The target was a bacterial mobilization protein, possibly a single domain of it.

Target sequence: MAKAAERLAKLEEQRARINAEIQRVRAREQQQERKNETRRKVLVGAWMMGKVQSGEWPEQKLIEAMDSYLERDHDRALFGLPPIQPQPQQQPEHVQYSQEVQNGE

Starting binder sequence: SVKALEKELAKLYKQFKDAANDVLKKLDKADADGDGAGEEEEEEIEEALKTYLKLMAQIIKLMKEIQEAKAA

Computed backbone of the complex, before any changes:
């Protein structure tokens, strides 16, 4: 009874150590894949911009592609593109402000 | 002038290439450090990537500005 419980506890401890090591190995592989994804993105971007710099790709095509591709106004702002749905300013140049200037003089 | 803008574009392209290499170098260092890679290295990689992306956006914006200047 006590010997069997002691053996089970030891085996469970070994299993826990093995499982922890398996988890560390898997986490490392997952992190490596994420780093490789970043490498691919950087390399493709640098390659593409090199094509544009050399004149091999028309600059106009890249600008038009980004203009049609980017949907979020925040993303568009990063490239100096106008918002897709420009909001009218809530500050219309109303005659009320002009009337104030007219009268104040 | 168009010539001044094109000179700035060439400067940005060099900075962009350097930034791309910097990201790749930092990723290679993180691989070499293995389990020793920490939160500080991840932050350095993220900042390098932000710089790379910012330079790409600046180049695209400047290319548009140059094309508009040439059309005028």
């Amino acid at each position: 009874m006590a010997k069997a419980a002691e053996r089970l506890a030891k085996l469970e401890e070994q299993r826990a150590r093995i499982n922890a090591e398996i988890q560390r190995v898997r986490a490392r592989e997952q992190q490596q894949e994420r780093k490789n994804e970043t490498r691919r993105k950087v390399l493709v971007g640098a390659w593409m911009m090199g094509k544009v710099q050399s004149g091999e790709w028309p600059e106009q095509k890249l600008i038009e592609a980004m203009d049609s591709y980017l949907e979020r106004d925040h993303d568009r702002a990063l490239f100096g593109l106008p918002p897709i749905q420009p909001q009218p300013q809530q500050q219309p140049e109303h005659v009320q402000y002009s009337q104030e200037v007219q009268n104040g003089e | 002038s168009v010539k001044a803008l094109e000179k700035e574009l060439a400067k940005l392209y060099k900075q962009f290439k350097d930034a791309a290499n910097d990201v790749l170098k930092k990723l290679d260092k993180a691989d070499a450090d293995g389990d020793g890679a920490g939160e500080e290295e991840e932050e350095e990689i993220e900042e390098a990537l932000k710089t790379y992306l910012k330079l790409m956006a600046q180049i695209i914006k400047l290319m548009k500005e140059i094309q508009e200047a040439k059309a005028a």

All structures and binding outcomes here were computed predictions, not measurements.

## Design 1: positions 56 and 64

Met56Leu + Lys64Asp changed the binder's second helix, where Met56 lay against target Gly45 and Met49, and Lys64 against target Ile63. According to the model, the pair likely diminished binding greatly relative to the starting binder, which remained the running best. No reliable pose emerged, so neither the branched leucine nor the reversed charge could be singled out.

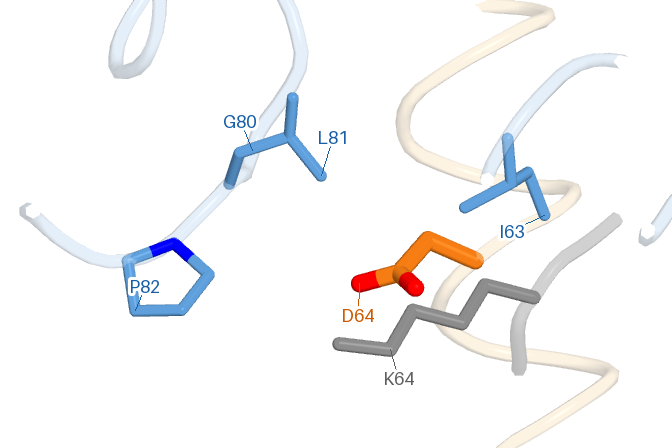
Lys64Asp is shown with the old side chain gray, the new one orange, and target Ile63, Gly80, Leu81 and Pro82 blue. In every panel, a dashed line is a polar contact in that particular model; only those that persist from model to model count as bonds in the text.

## Design 2: positions 28 and 57

Asp28Thr + Ala57Ile replaced an aspartate salt-bridged to target Arg39 and an alanine resting on target Phe79. The binder carrying them was predicted to underperform the running best. Thr28 only grazed Arg39, while Ile57 touched target Leu78 and Phe79, and binder Lys64 reached target Gly80. Losing the charge pair may have outweighed the added packing.

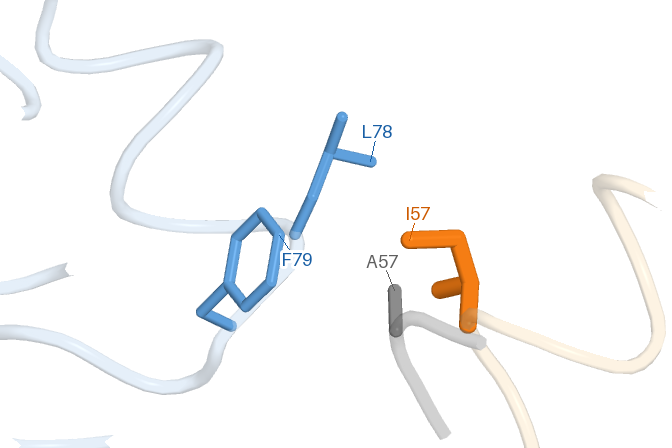
Ala57Ile is shown beside target Leu78 and Phe79.

## Design 3: positions 27 and 28

Leu27Ser + Asp28Leu altered neighbours on the first helix. Leu27 had nestled against target Lys35, Thr38 and Arg39, with a backbone hydrogen bond to Arg39, the partner of binder Asp28. In this variant, predicted recognition of the target was far poorer than in the running best. The binder could not be placed with confidence, plausibly because nonpolar packing and a salt bridge were removed together.

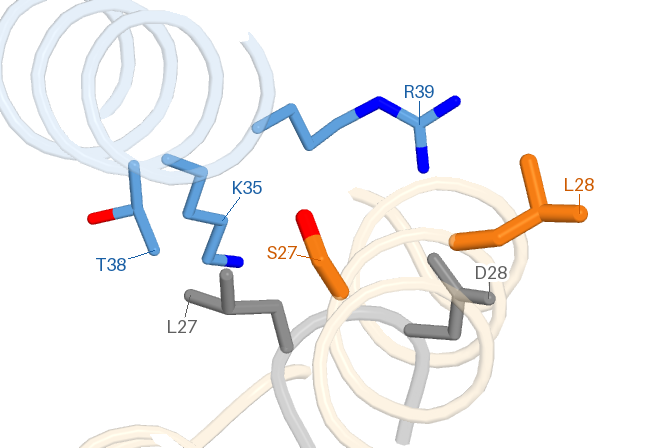
Leu27Ser + Asp28Leu is shown with target Lys35, Thr38 and Arg39.

## Design 4: positions 30 and 52

Ala30Tyr + Tyr52His replaced an alanine that skimmed target Lys35 and a tyrosine that leaned on target Val42 and hydrogen-bonded to the backbone of Val42 and Ala46. Where these swaps were made, computed affinity fell sharply. There was no dependable pose to inspect. Histidine may have been too short to make the tyrosine's bonds, though added bulk at position 30 could also have interfered.

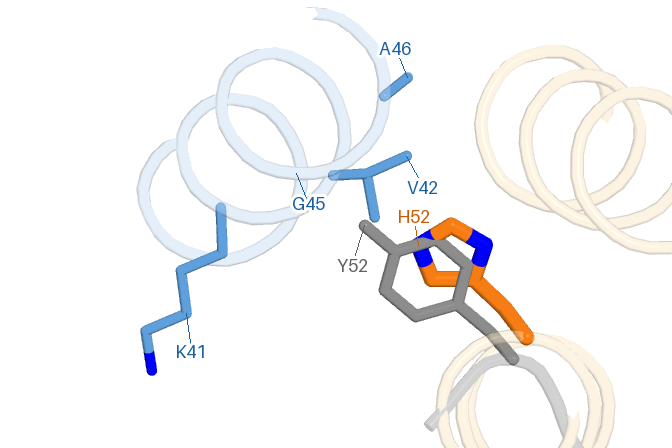
Tyr52His is shown with target Lys41, Val42, Gly45 and Ala46.

## Design 5: positions 9 and 27

Leu9Met + Leu27Met exchanged a leucine that hardly reached target Glu59 and the one seated against target Lys35, Thr38 and Arg39. Introducing them brought a large decline in predicted binding. Met9 made no lasting contact, and Met27 kept the leucine's contacts. Farther away, binder Lys61 and Gln67 parted from target Gly80 and Gln60, respectively. The local contacts did not explain so large a drop.

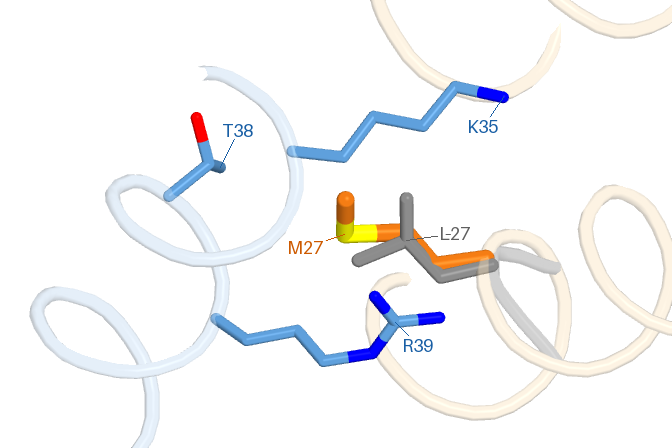
Leu27Met is shown with target Lys35, Thr38 and Arg39, the old binder overlaid on the new pose.

## Design 6: positions 52 and 64

Tyr52Thr + Lys64Gln removed the tyrosine bonded to the target backbone at Val42 and Ala46, and the lysine beside target Ile63. Bearing these swaps, the binder was predicted to bind far less strongly, and no trustworthy pose was found. Threonine has a hydroxyl but lacks tyrosine's reach, which suggested the same problem as with histidine. Both Tyr52 designs carried another swap, however, leaving the cause uncertain.

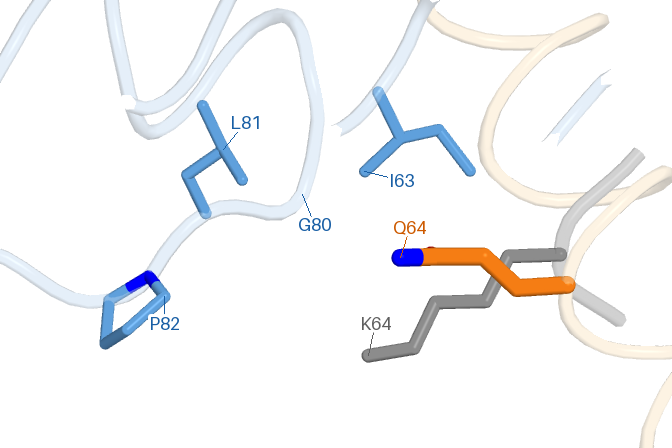
Lys64Gln is shown with target Ile63, Gly80, Leu81 and Pro82.

## Design 7: positions 13 and 36

Tyr13Trp + Gly36Leu changed a first-helix tyrosine lying on target Met49 and Gln53, and a loop glycine with no stable target contact. The model indicated that the pair likely enhanced binding, and it became the running best. Trp13 kept the same partners, Leu36 found none, and binder Leu24 lost touch with target Arg39. The broader indole ring may have covered Met49 better, although an effect of the loop swap could not be excluded.

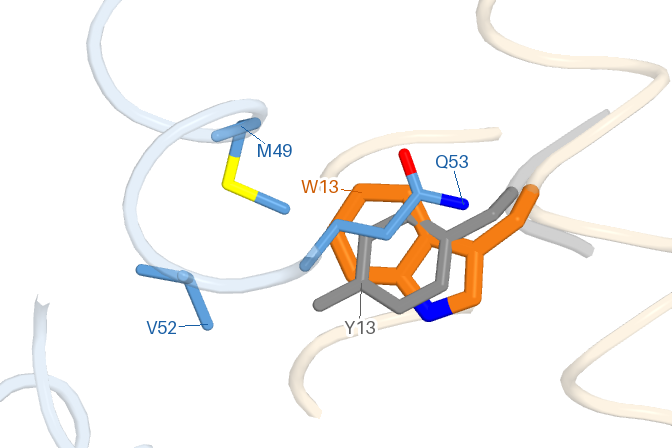
Tyr13Trp is shown with target Met49, Val52 and Gln53.

## Design 8: positions 27 and 59

Leu27Gln + Ile59Leu replaced the leucine against target Lys35, Thr38 and Arg39, and a second-helix isoleucine touching target Met49. In the prediction, this binder fell far short of the running best and had no credible pose. With serine, methionine and glutamine all in poor designs, position 27 seemed to need leucine's shape as well as its nonpolar character, though it was never changed alone.

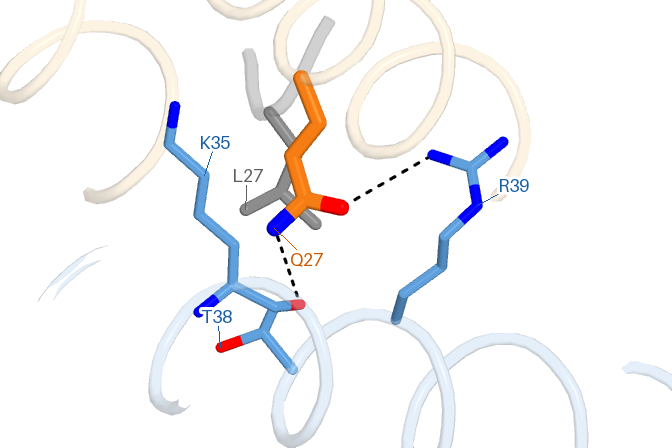
Leu27Gln is shown with target Lys35, Thr38 and Arg39.

## Design 9: positions 33 and 37

Asp33Lys + Ala37Ile altered the end of the first helix and the loop, at residues with no consistent target contact. Modelled recognition improved over the running best, and both swaps were carried forward. Ile37 settled against target Gln31 and made a backbone hydrogen bond to it, while binder Leu36 now met target Ala27, Arg28 and Gln31. The larger side chain probably helped seat the loop on the target helix. Lys33 found no steady partner, but its charge may have contributed.

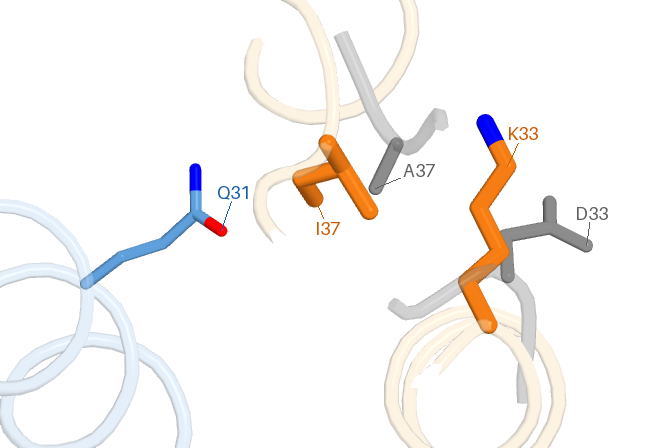
Asp33Lys + Ala37Ile is shown with target Gln31.

## Design 10: positions 37 and 57

Ile37Val + Ala57Val trimmed the loop residue on target Gln31 and enlarged the alanine on target Phe79. With these swaps, expected affinity dropped. Val37 kept the backbone bond but lost the packing, and Val57 touched target Leu78 instead of Phe79. Binder Leu49 and Lys64 also lost target Lys41 and Leu81, respectively. The shorter loop side chain may have been responsible, or position 57 may have accommodated beta-branching poorly, consistent with the earlier isoleucine.

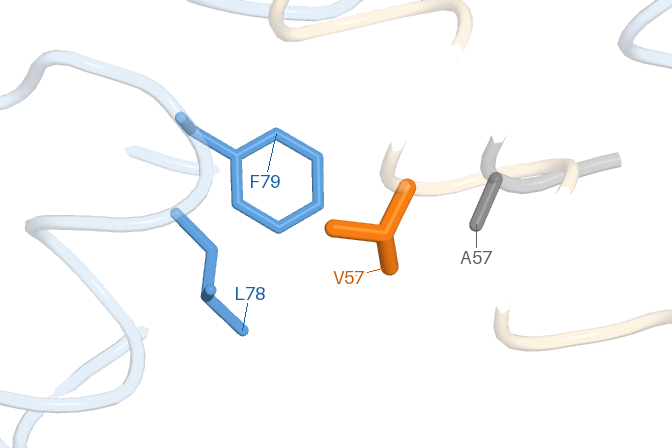
Ala57Val is shown beside target Leu78 and Phe79.

## Design 11: positions 49 and 63

Leu49Phe + Met63Leu changed the second helix, where Leu49 met target Thr38 and Lys41, and Met63 met target Val52 and Glu59. Introducing them gave essentially no shift in predicted binding, so the running best stood. Phe49 added target Val42, while Leu63 lost Val52. Binder Trp13 reached Val52 and binder Asp31 bonded to target Gln32, but binder Lys17 and Ile60 lost target Gln53 and Leu62, respectively. Gains and losses appeared to cancel.

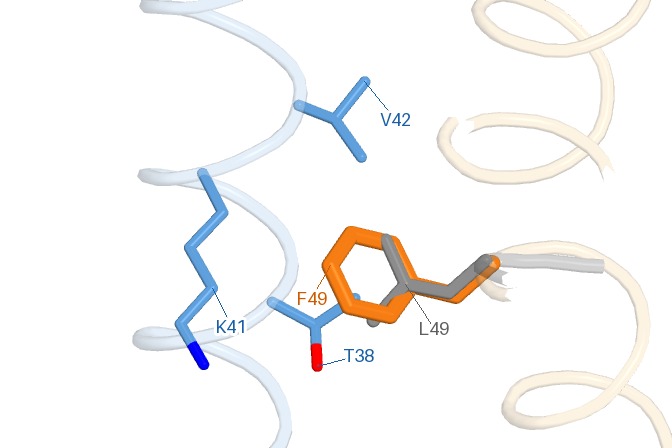
Leu49Phe is shown with target Thr38, Lys41 and Val42.

## Design 12: positions 13 and 28

Trp13Leu + Asp28Tyr replaced the ring on target Met49 and Gln53 and the acid paired with target Arg39. With them, the binder was computed to bind much less strongly. Leu13 retained only Gln53, and Tyr28 scarcely met Arg39. Among other rearrangements, binder Met56 also left Met49, and binder Lys17 lost its bond to Gln53. Uncovering Met49 and breaking the salt bridge were both plausible causes.

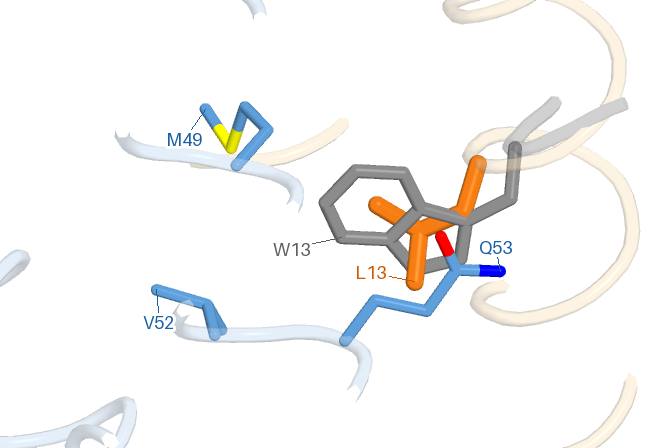
Trp13Leu is shown with target Met49, Val52 and Gln53.

## Design 13: positions 36 and 60

Leu36Tyr + Ile60Thr changed the loop leucine on target Ala27, Arg28 and Gln31, and the second-helix isoleucine on target Leu62 and Phe79. By the model's account, the pair likely weakened binding severely. Tyr36 lost Arg28 and Thr60 lost Leu62, while binder Leu49 and Lys64 left target Lys41 and Leu81. Small, polar threonine probably suited that hydrophobic patch poorly, though the loop tyrosine may have shared the blame.

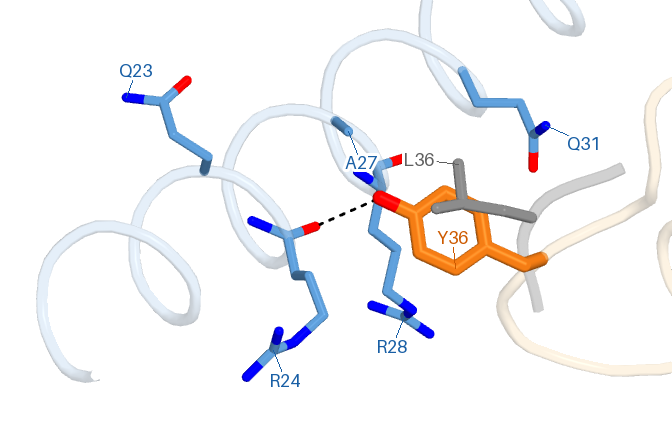
Leu36Tyr is shown with target Gln23, Arg24, Ala27, Arg28 and Gln31.

## Design 14: positions 8 and 65

Glu8Arg + Glu65Gln replaced a glutamate on each helix, neither in regular contact with the target. This binder roughly matched the running best in predicted binding and was not kept. Neither new residue engaged the target, although binder Lys64 lost target Ile63. Charge at these outlying positions seemed to matter little.

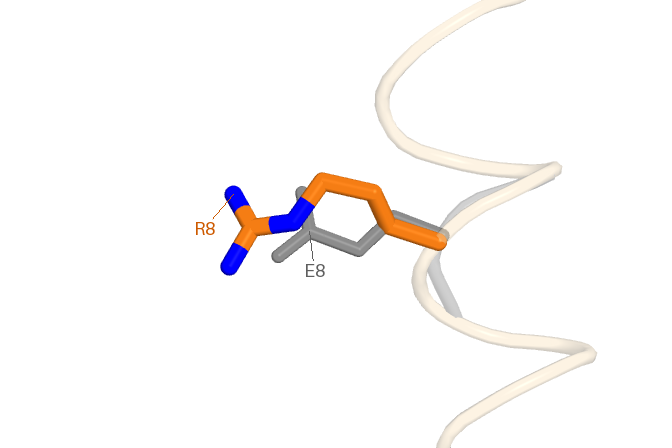
Glu8Arg is shown with no target residue near enough to draw.

## Design 15: positions 49 and 56

Leu49Arg + Met56Phe replaced the leucine on target Thr38 and Lys41 and the methionine on target Gly45 and Met49. Computed recognition was poorer than in the running best. Arg49 kept only Thr38, whereas Phe56 added target Met48. Among other shifts, binder Ala57 and Lys61 both lost target Phe79. Arginine may have been repelled by Lys41, or the rigid ring may have nudged the helix away from Phe79.

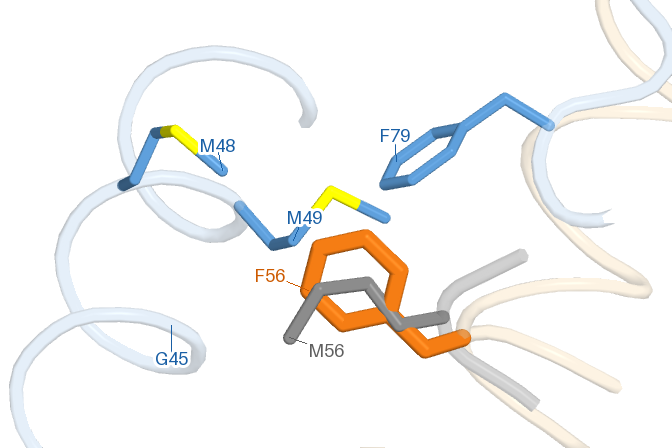
Met56Phe is shown with target Gly45, Met48, Met49 and Phe79.

## Design 16: positions 50 and 63

Lys50Gln + Met63Leu changed a second-helix lysine with no settled target partner and the methionine on target Val52 and Glu59. Predicted affinity was about preserved, and the running best stayed. Gln50 remained unengaged, Leu63 kept only Glu59, and binder Gln67 reached target Gln60. Methionine's reach to Val52 therefore looked dispensable.

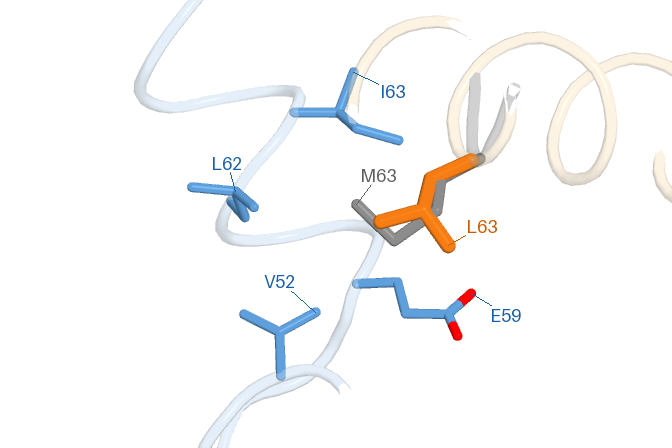
Met63Leu is shown with target Val52, Glu59, Leu62 and Ile63.

## Design 17: positions 38 and 63

Gly38Thr + Met63Leu replaced a loop glycine without a lasting target contact and, again, the methionine on target Val52 and Glu59. The swaps produced no appreciable shift in modelled binding and were not adopted. The new threonine found no partner and Leu63 again lost Val52. Binder Gln67 gained target Gln60, while binder Ile60 lost target Leu62. Leucine at position 63 thus appeared tolerated in each pairing.

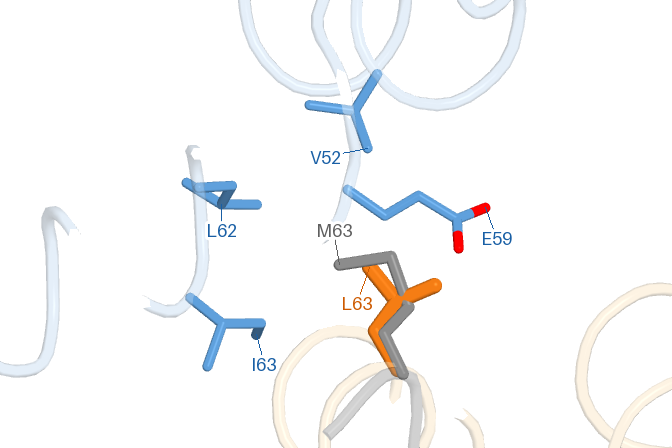
Met63Leu is shown beside target Val52, Glu59, Leu62 and Ile63.

## The overall best and what the predictions favored

Design 9 was the overall best, carrying Tyr13Trp + Asp33Lys + Gly36Leu + Ala37Ile. It was predicted to bind far better than the starting binder, with a confidently modelled interface.

Final binder sequence: SVKALEKELAKLWKQFKDAANDVLKKLDKADAKGDLIGEEEEEEIEEALKTYLKLMAQIIKLMKEIQEAKAA

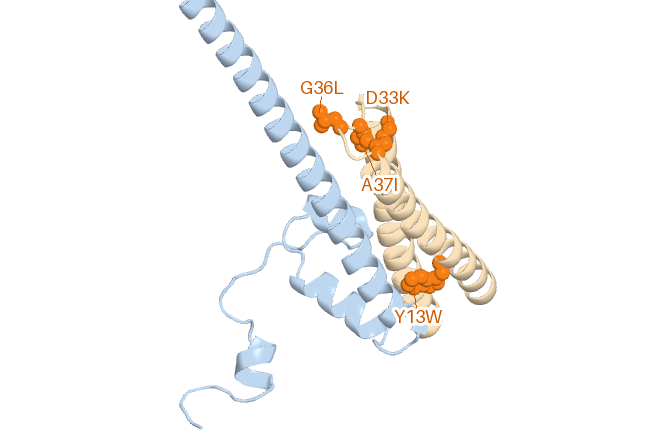
The whole final complex is shown with the target pale blue, the binder pale orange, and side chains that differ from the start as orange spheres.

Because swaps always came in pairs, preferences at single positions remained inferences. The predictions favored hydrophobic cover around target Met49, supplied by a large aromatic at binder position 13 together with Phe16, flexible Met56 and Ile59. They also favored keeping binder Tyr52 to reach the target backbone, Leu27 against target Lys35, Thr38 and Arg39, and Asp28 paired with Arg39. Binder Asp31, Asp35 and Glu42 formed further salt bridges along this basic helix but were never varied.

In the binder's loop, aliphatic Leu36 and Ile37 were favored, extending the interface over target Ala27, Arg28 and Gln31. Near target Phe79, the preference was for a small residue at binder position 57 and a hydrophobic one at 60. Binder position 49 accepted leucine or phenylalanine, 63 accepted methionine or leucine, and 8, 38, 50 and 65 tolerated the swaps tried.

The predictions disfavored designs that replaced binder Leu27, Met56 or Lys64, shortened Tyr52, or removed the acid at 28 or the ring at 13. The same held for those with tyrosine at 36, arginine at 49, beta-branching at 57 or threonine at 60.